Target, a DUF1579 domain-containing protein: MTTTLALPPQHVEQMARLARFHRNVRWTGTIQPGSYGPGSPALTTIGEARYRTIQNGLWILGEHEQDVYLTDGTFVRHTQLHWIAGWDPETGEYQASTADSEGHFTFLTGHIAGRLLTFDSIGHPRLRTRLFWHVADAETMTWRTEVSVEGGPYELVERNVCTTL

Starting binder, a nanobody (VHH): QVQLQESGGGLVQAGGSLRLSCTTSGRTSHHFIYSWFRQAPGEEREFVGAIFDINGVPYYADSVKGRFTISRDNAKNTFYLQMNSLKTEDTAVYYCAAQDLFFFRFDEDPEYWGQGTQVTVSS

Backbone model:
């Protein structure tokens, strides 16, 4: 028995919908050329994410870890990211933030359309980031990142194929 | 603000070697990528190679792989381009550049540039 008031039914429902996209996973994937400016190569990724609910169901907390390699297998870097996501009853959207081992903080708002969870970043003057989590079936999940620079078209930066842990 | 200064350019015979230096000053961190570009007369500036400052991992344009090596000496705030087996096609003005990983810059030029140093490879 908790010492807090029960969440409203709509909030519980929205968090349950959001949770369907927050599976513990391991992934492999690719980063497109150009992520570090002209001449930067395509890269490969190996990563993991683990999630749990916190604060009486108000938030999902995630811990992401990723190693990045040159295509010849040379290790480039390890990154870590903390993810926190929930429902915003004031806006009727999902909200999330990331804080990573590179010192970046990003705020995002999101929505679900069927089996696709989309988050869009806000607040950066030059960059807009869009995250997609797609649960195709019980076994298959992908996530990808697209970026718009200076108001240009969104371009794929990273795509990962996930397996459930 | 970051300032960059190249040195070590000059005239060298084909097949020879030359080492360029780029000294960094101002606000720097291990979050930077340091890179070399070059521009021959009448041509577009082209990427040569880069190094991640945090772990010293380099990467190169195909045209220089196996001949050029990039390294970093953090104690001297300097990174280097070692050019071996030089060809007349390597003649260009070489620029060092720097980019802060904090600012994602998909397919955009680096923020900070040196003034350039001439390398001339004679046959």
């Amino acid at each position: 028995m908790t010492t807090t008031l029960a969440l409203p039914p709509q909030h519980v429902e929205q968090m349950a919908r959001l949770a369907r996209f927050h599976r513990n996973v391991r992934w492999t994937g690719t980063i497109q050329p150009g992520s570090y400016g002209p001449g930067s190569p395509a890269l490969t990724t190996i990563g993991e994410a683990r999630y749990r609910t916190i604060q009486n169901g108000l938030w999902i907390l995630g811990e992401h870890e990723q190693d990045v390699y040159l295509t010849d297998g040379t290790f480039v870097r390890h990154t870590q990211l903390h993810w926190i996501a929930g429902w915003d009853p004031e806006t009727g959207e999902y909200q999330a933030s990331t804080a990573d081992s590179e010192g970046h903080f990003t705020f995002l708002t999101g929505h679900i359309a069927g089996r696709l969870l989309t988050f869009d970043s806000i607040g950066h003057p030059r960059l807009r980031t869009r995250l997609f989590w797609h649960v195709a079936d019980a076994e298959t999940m992908t996530w990808r990142t697209e970026v718009s620079v200076e108001g240009g078209p969104y371009e794929l930066v990273e795509r990962n194929v996930c397996t459930t842990l | 603000q970051v300032q960059l200064q190249e040195s070590g350019g000059g005239l060298v015979q084909a097949g020879g070697s030359l080492r360029l230096s780029c000294t960094t000053s101002g606000r720097t961190s291990h979050h930077f990528i340091y890179s070399w570009f070059r521009q021959a007369p009448g041509e577009e500036r082209e990427f040569v190679g880069a190094i991640f400052d945090i772990n010293g991992v380099p990467y190169y344009a195909d045209s220089v792989k196996g001949r050029f090596t990039i390294s970093r000496d953090n104690a001297k705030n300097t990174f280097y381009l070692q050019m071996n087996s030089l060809k007349t096609e390597d003649t260009a003005v070489y620029y060092c550049a720097a980019q802060d990983l904090f600012f994602f810059r998909f397919d955009e030029d680096p923020e900070y540039w040196g003034q350039g140093t001439q390398v001339t490879v004679s046959s």

The site centers on the target's G34–P41 loop, including Y36 and P38. Around it lie the target's V76 and R77, its E102–H104 stretch, and a patch containing R126, L127, V149 and V157. The binder engages mainly through CDR2 and CDR3. Numbering is sequential along each chain, not by an antibody scheme. All structures and binding effects here are computed, not measured.

## Variant 1: F52M

This CDR2 replacement is computed to be strongly unfavorable against the starting design, the first parent. Binder F52 rests against target Y36 and V76, whereas the methionine variant cannot be placed reliably. A flat, rigid ring may bridge these residues better than a flexible chain.

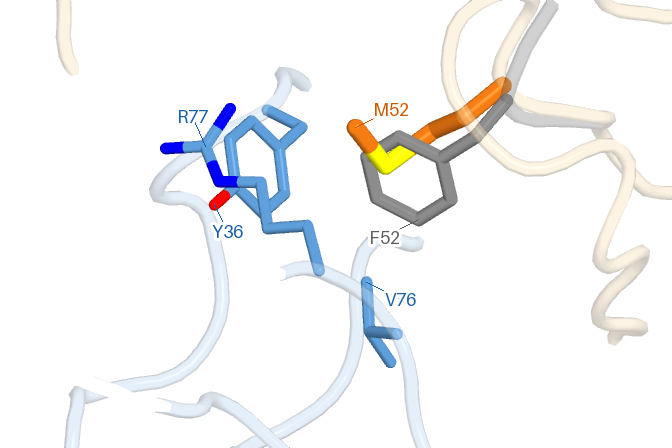
F52M overlaid on the parent's pose, with the old side chain gray, the new one orange, and target Y36, V76 and R77 blue. Dashes in these pictures mark polar contacts in a single prediction; the discussion ignores those that don't recur across predictions.

## Variant 2: Y59W/F104V

The pair is computed to be neutral and is not kept. In CDR2, W59 covers target S40 and P41 as tyrosine does. In CDR3, V104 trades the phenylalanine's contacts with target S35 and L127 for Y36, and its backbone hydrogen-bonds to target H104. Both positions appear to have some latitude.

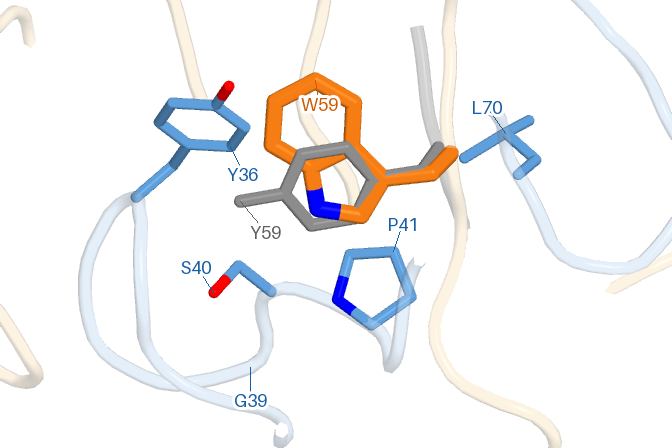
Y59W beside target G39, S40 and P41.

## Variant 3: P58Q/L101R

Together these are computed to be unfavorable, with no dependable pose. In the parent, P58 only grazes target L70, while L101 lies against target Y36. Arginine may be unwelcome near target R77, but losing proline could also loosen CDR2.

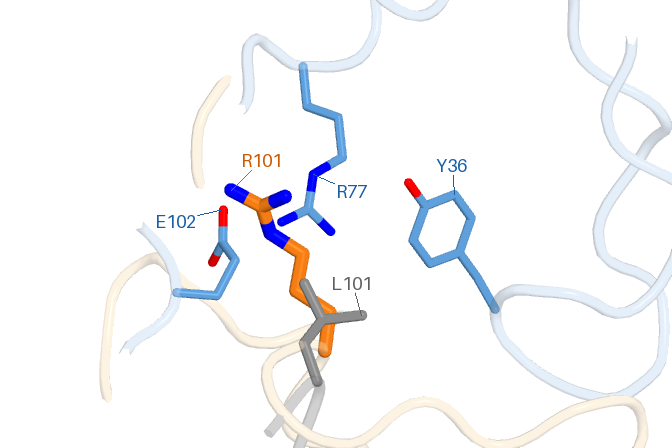
L101R with target Y36, R77 and E102.

## Variant 4: F103L/F104R

The computed effect is strongly unfavorable. Parent F103 brushes target H104, and parent F104 contacts target S35 and L127; the variant's placement is uncertain. Removing two CDR3 rings and adding positive charge near target R126 are both plausible costs.

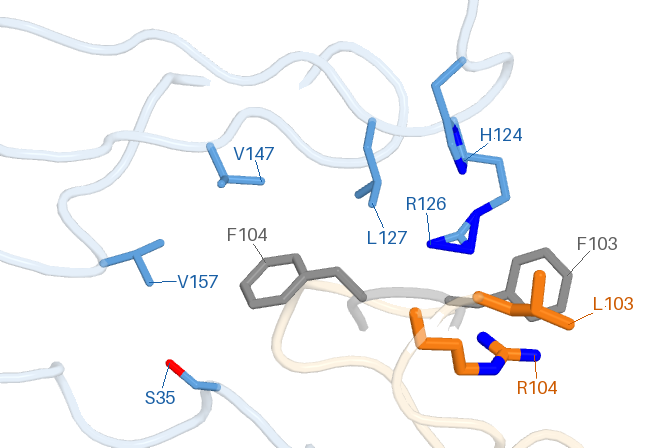
F103L/F104R overlaid on the parent's pose, near target S35, R126 and L127.

## Variant 5: N55S/L101W

This combination is computed to be favorable and becomes the parent. Binder S55 preserves the asparagine's hydrogen bond to the backbone of target V76 and also nestles against that residue. Binder W101 stays on target Y36, adds a hydrogen bond to it and reaches R77. Elsewhere, binder Q99 gains a hydrogen bond to the Y36 backbone, while binder E108 loses its salt bridge with target R126. Either replacement could supply the gain.

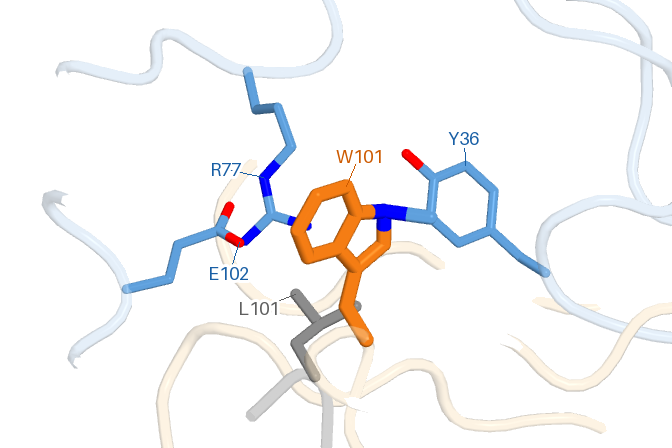
L101W with target Y36, R77 and E102.

## Variant 6: I33L/F104V

Against the new parent, the pair is computed to be strongly unfavorable and yields no reliable pose. Parent I33, in CDR1, touches target Y36, and parent F104 now spans target S35, Y36, V147 and V157. Because variant 2 tolerates F104V, suspicion falls on the altered branching of I33L, although the backgrounds differ.

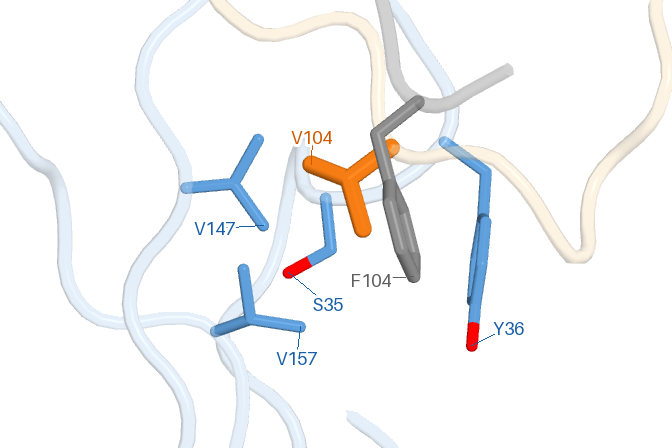
F104V among target S35, Y36, V147 and V157.

## Variant 7: Q99F/D107M

These CDR3 replacements are computed to make little difference, so the parent stands. Binder F99 exchanges a hydrogen bond to the target's Y36 backbone for packing against Y36 and G37, while binder position 107 remains peripheral. Losses elsewhere, including the hydrogen bond from binder W101 to Y36, may offset the added packing.

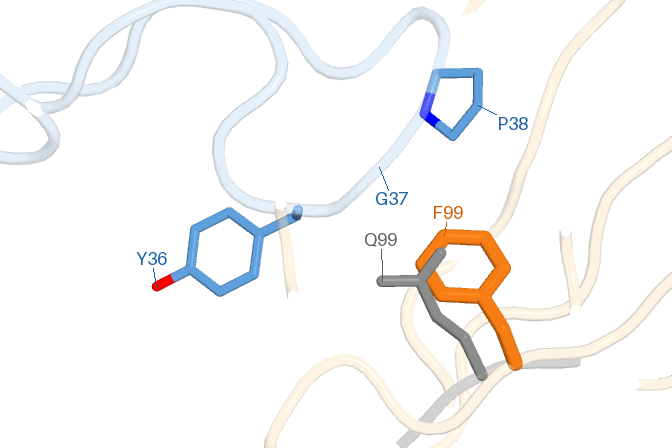
Q99F beside target Y36, G37 and P38.

## Variant 8: I54E/W101L

The result is computed to be favorable, and both replacements carry forward. Where binder I54 simply leans on target R77, E54 forms a salt bridge with it. Binder position 101 returns to leucine, retaining its packing on target Y36 but giving up the hydrogen bond and the R77 contact. Charge pairing is the likely benefit, though this variant does not isolate it.

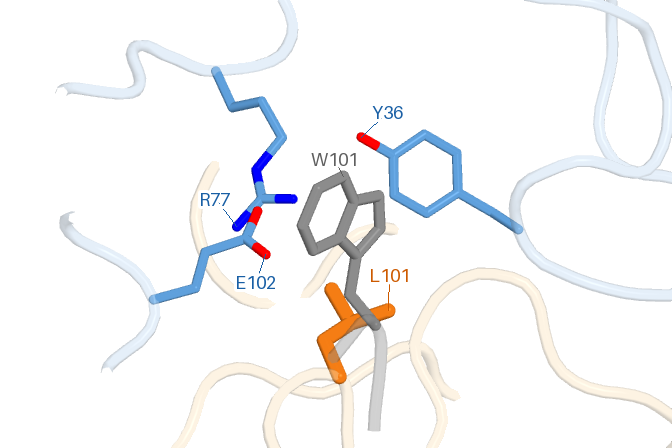
W101L with target Y36, R77 and E102.

## Variant 9: S55T

Threonine is computed to be favorable and joins the parent. It keeps the hydrogen bond to the backbone of target V76 and extends the packing to F75. The extra methyl group seems to add nonpolar contact without sacrificing the hydroxyl. In CDR3, binder F103 gains a main-chain hydrogen bond with target E102 and contact with G103.

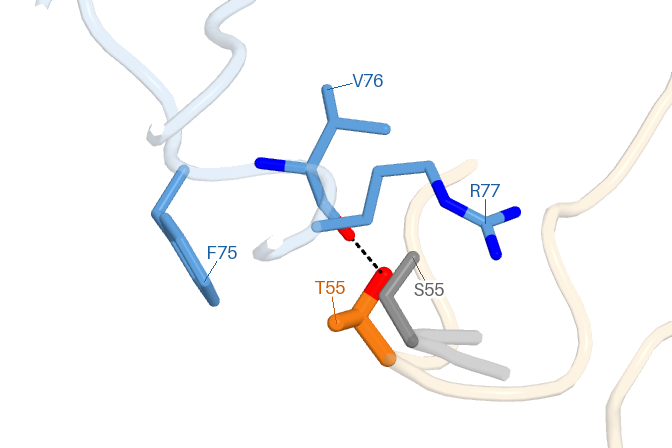
S55T beside target F75, V76 and R77.

## Variant 10: V57M

This replacement is computed to be strongly unfavorable. Binder V57 meets both target L70 and T74, while methionine retains only T74. A compact, branched side chain probably fits better, although the lost contact hardly explains so large a penalty.

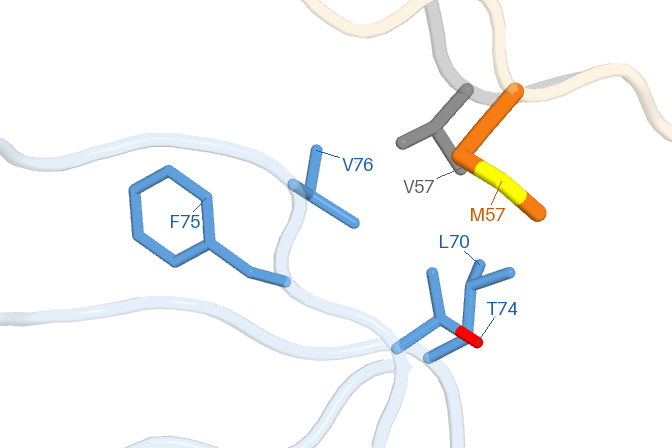
V57M with target L70, T74, F75 and V76.

## Variant 11: F104P

Proline here is computed to be unfavorable. Parent F104 sits against target Y36 and hydrogen-bonds through its backbone to target H104. Proline only skims the surface, and neighboring binder F103 loses its hold on target E102 and G103. The missing amide hydrogen and restricted backbone may explain why proline fares poorly where valine can be tolerated.

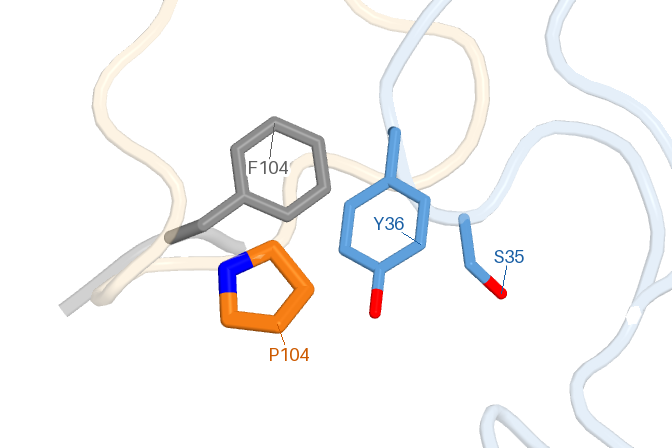
F104P near target S35 and Y36, with the parent overlaid on the variant's pose.

## Variant 12: F102N

The change is computed to be unfavorable. Binder F102 lies against target E102; asparagine instead hydrogen-bonds to that residue's backbone and engages target H104. Meanwhile, binder F103 and F104 lose their backbone hydrogen bonds to the same stretch. The new polar contacts apparently do not repay the loss of the ring and those bonds.

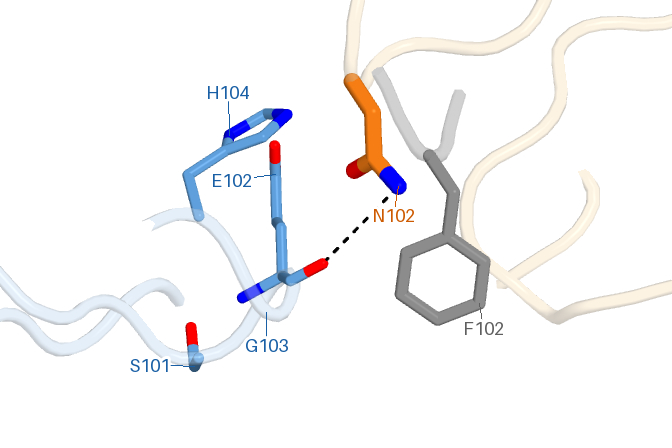
F102N along target S101, E102, G103 and H104.

## Variant 13: I33T/R105L

Computed together, these are strongly unfavorable. Binder T33 scarcely reaches target Y36, against which isoleucine packs. Binder L105 loses the arginine's hydrogen bond to target H124 and its packing on H124 and L127, making only glancing contacts. Either loss could matter, though this is another steep decline involving I33.

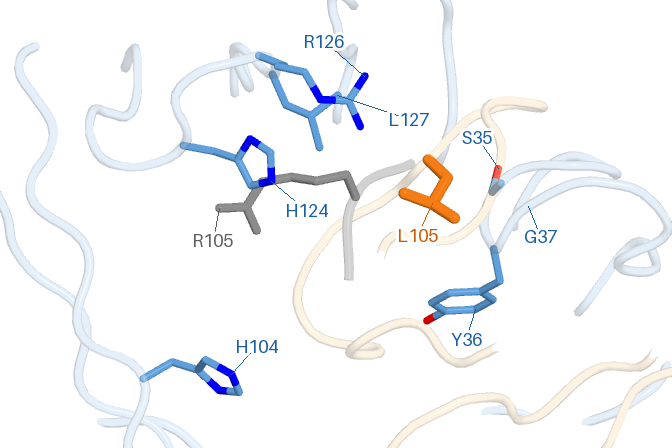
R105L with target S35, H124, R126 and L127.

## Variant 14: F106A

Alanine is computed to be unfavorable. The ring of binder F106 covers target S35, V147, V149 and V157, whereas alanine just brushes G34. Leaving this valine-rich patch uncovered is the probable cost.

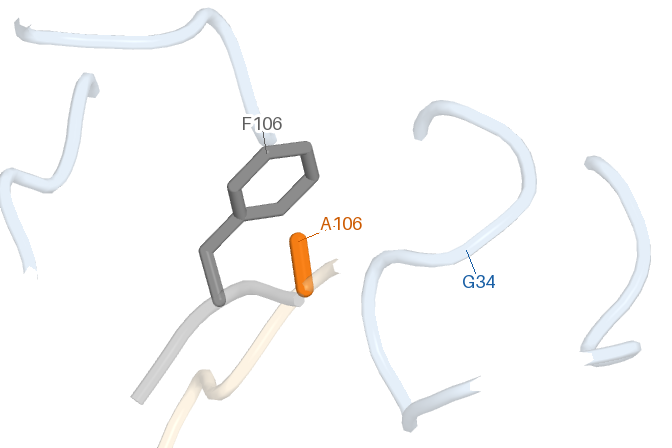
F106A near target G34, with the parent overlaid on the variant's pose.

## Variant 15: P110G

The computed outcome is unfavorable. Binder P110 has only marginal contact with target P38, and glycine has no consistent partner, so direct contacts explain little. Proline may instead brace CDR3, since contacts shift across binder positions 101–104 without it.

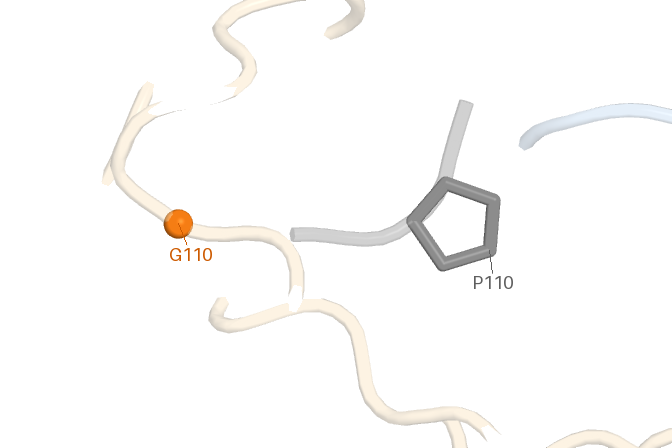
P110G, with the parent overlaid on the variant's pose and no target residue near enough to draw.

## Variant 16: E54V

Valine is computed to be strongly unfavorable. The salt bridge from binder E54 to target R77 disappears, leaving faint contact with V76 and R77. This single replacement supports the inference that glutamate contributes to the gain in variant 8.

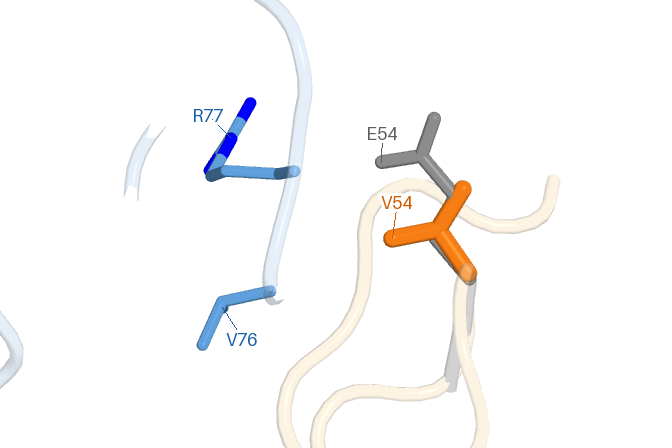
E54V beside target V76 and R77.

## Variant 17: R105I

Isoleucine is computed to be neutral and is not adopted. Binder R105 engages target H124 and L127 but sits near the positive charge of R126; I105 rests on target R126 and V149 instead. Relief of repulsion may balance the lost hydrogen bond. This tolerance points toward I33T as the larger problem in variant 13, though leucine and isoleucine need not behave alike.

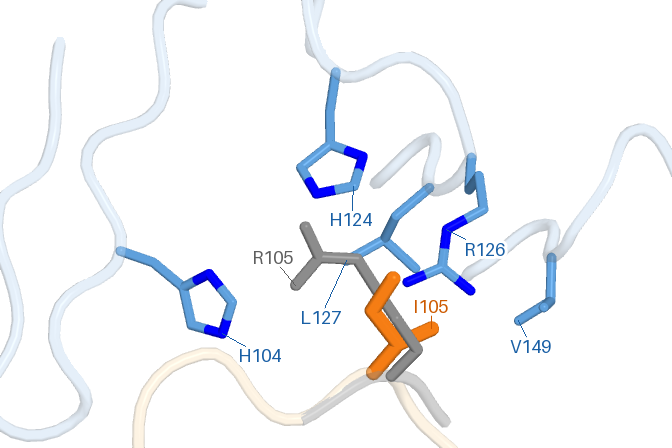
R105I with target H124, R126, L127 and V149.

## The best design

Variant 9 ranks highest. It differs from the start by I54E/N55T, and its binding is computed to be far more favorable.

Final sequence: QVQLQESGGGLVQAGGSLRLSCTTSGRTSHHFIYSWFRQAPGEEREFVGAIFDETGVPYYADSVKGRFTISRDNAKNTFYLQMNSLKTEDTAVYYCAAQDLFFFRFDEDPEYWGQGTQVTVSS

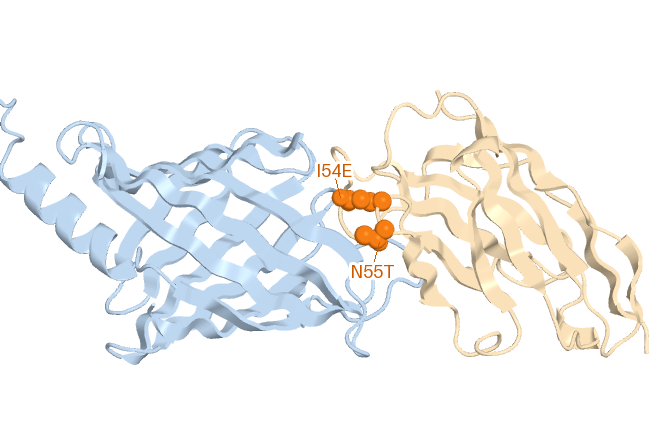
The final complex, with the target pale blue, the binder pale orange, and side chains that differ from the start as orange spheres.

## What the target wants

The predictions favor a CDR2 closely matched to the target's T74–R77 segment: an aromatic ring at binder position 52, an acid at 54 to pair with R77, threonine at 55 for both hydrogen bonding and packing, and compact valine at 57. Around target Y36, they favor nonpolar binder side chains, with leucine or tryptophan at 101 and probably isoleucine at 33, though both positions are tested only in pairs.

In CDR3, they favor phenylalanine at 102, a backbone at 103 and 104 free to hydrogen-bond with the target, a large hydrophobe at 106 over the target's valines, and proline at 110. Binder positions 59, 99, 105 and 107 appear more permissive.

The predictions argue against methionine at binder position 52 or 57, losing the charge at 54, asparagine at 102, proline at 104, alanine at 106 and glycine at 110. Less certainly, they also discourage arginine at 101 or 104, near the target's own arginines.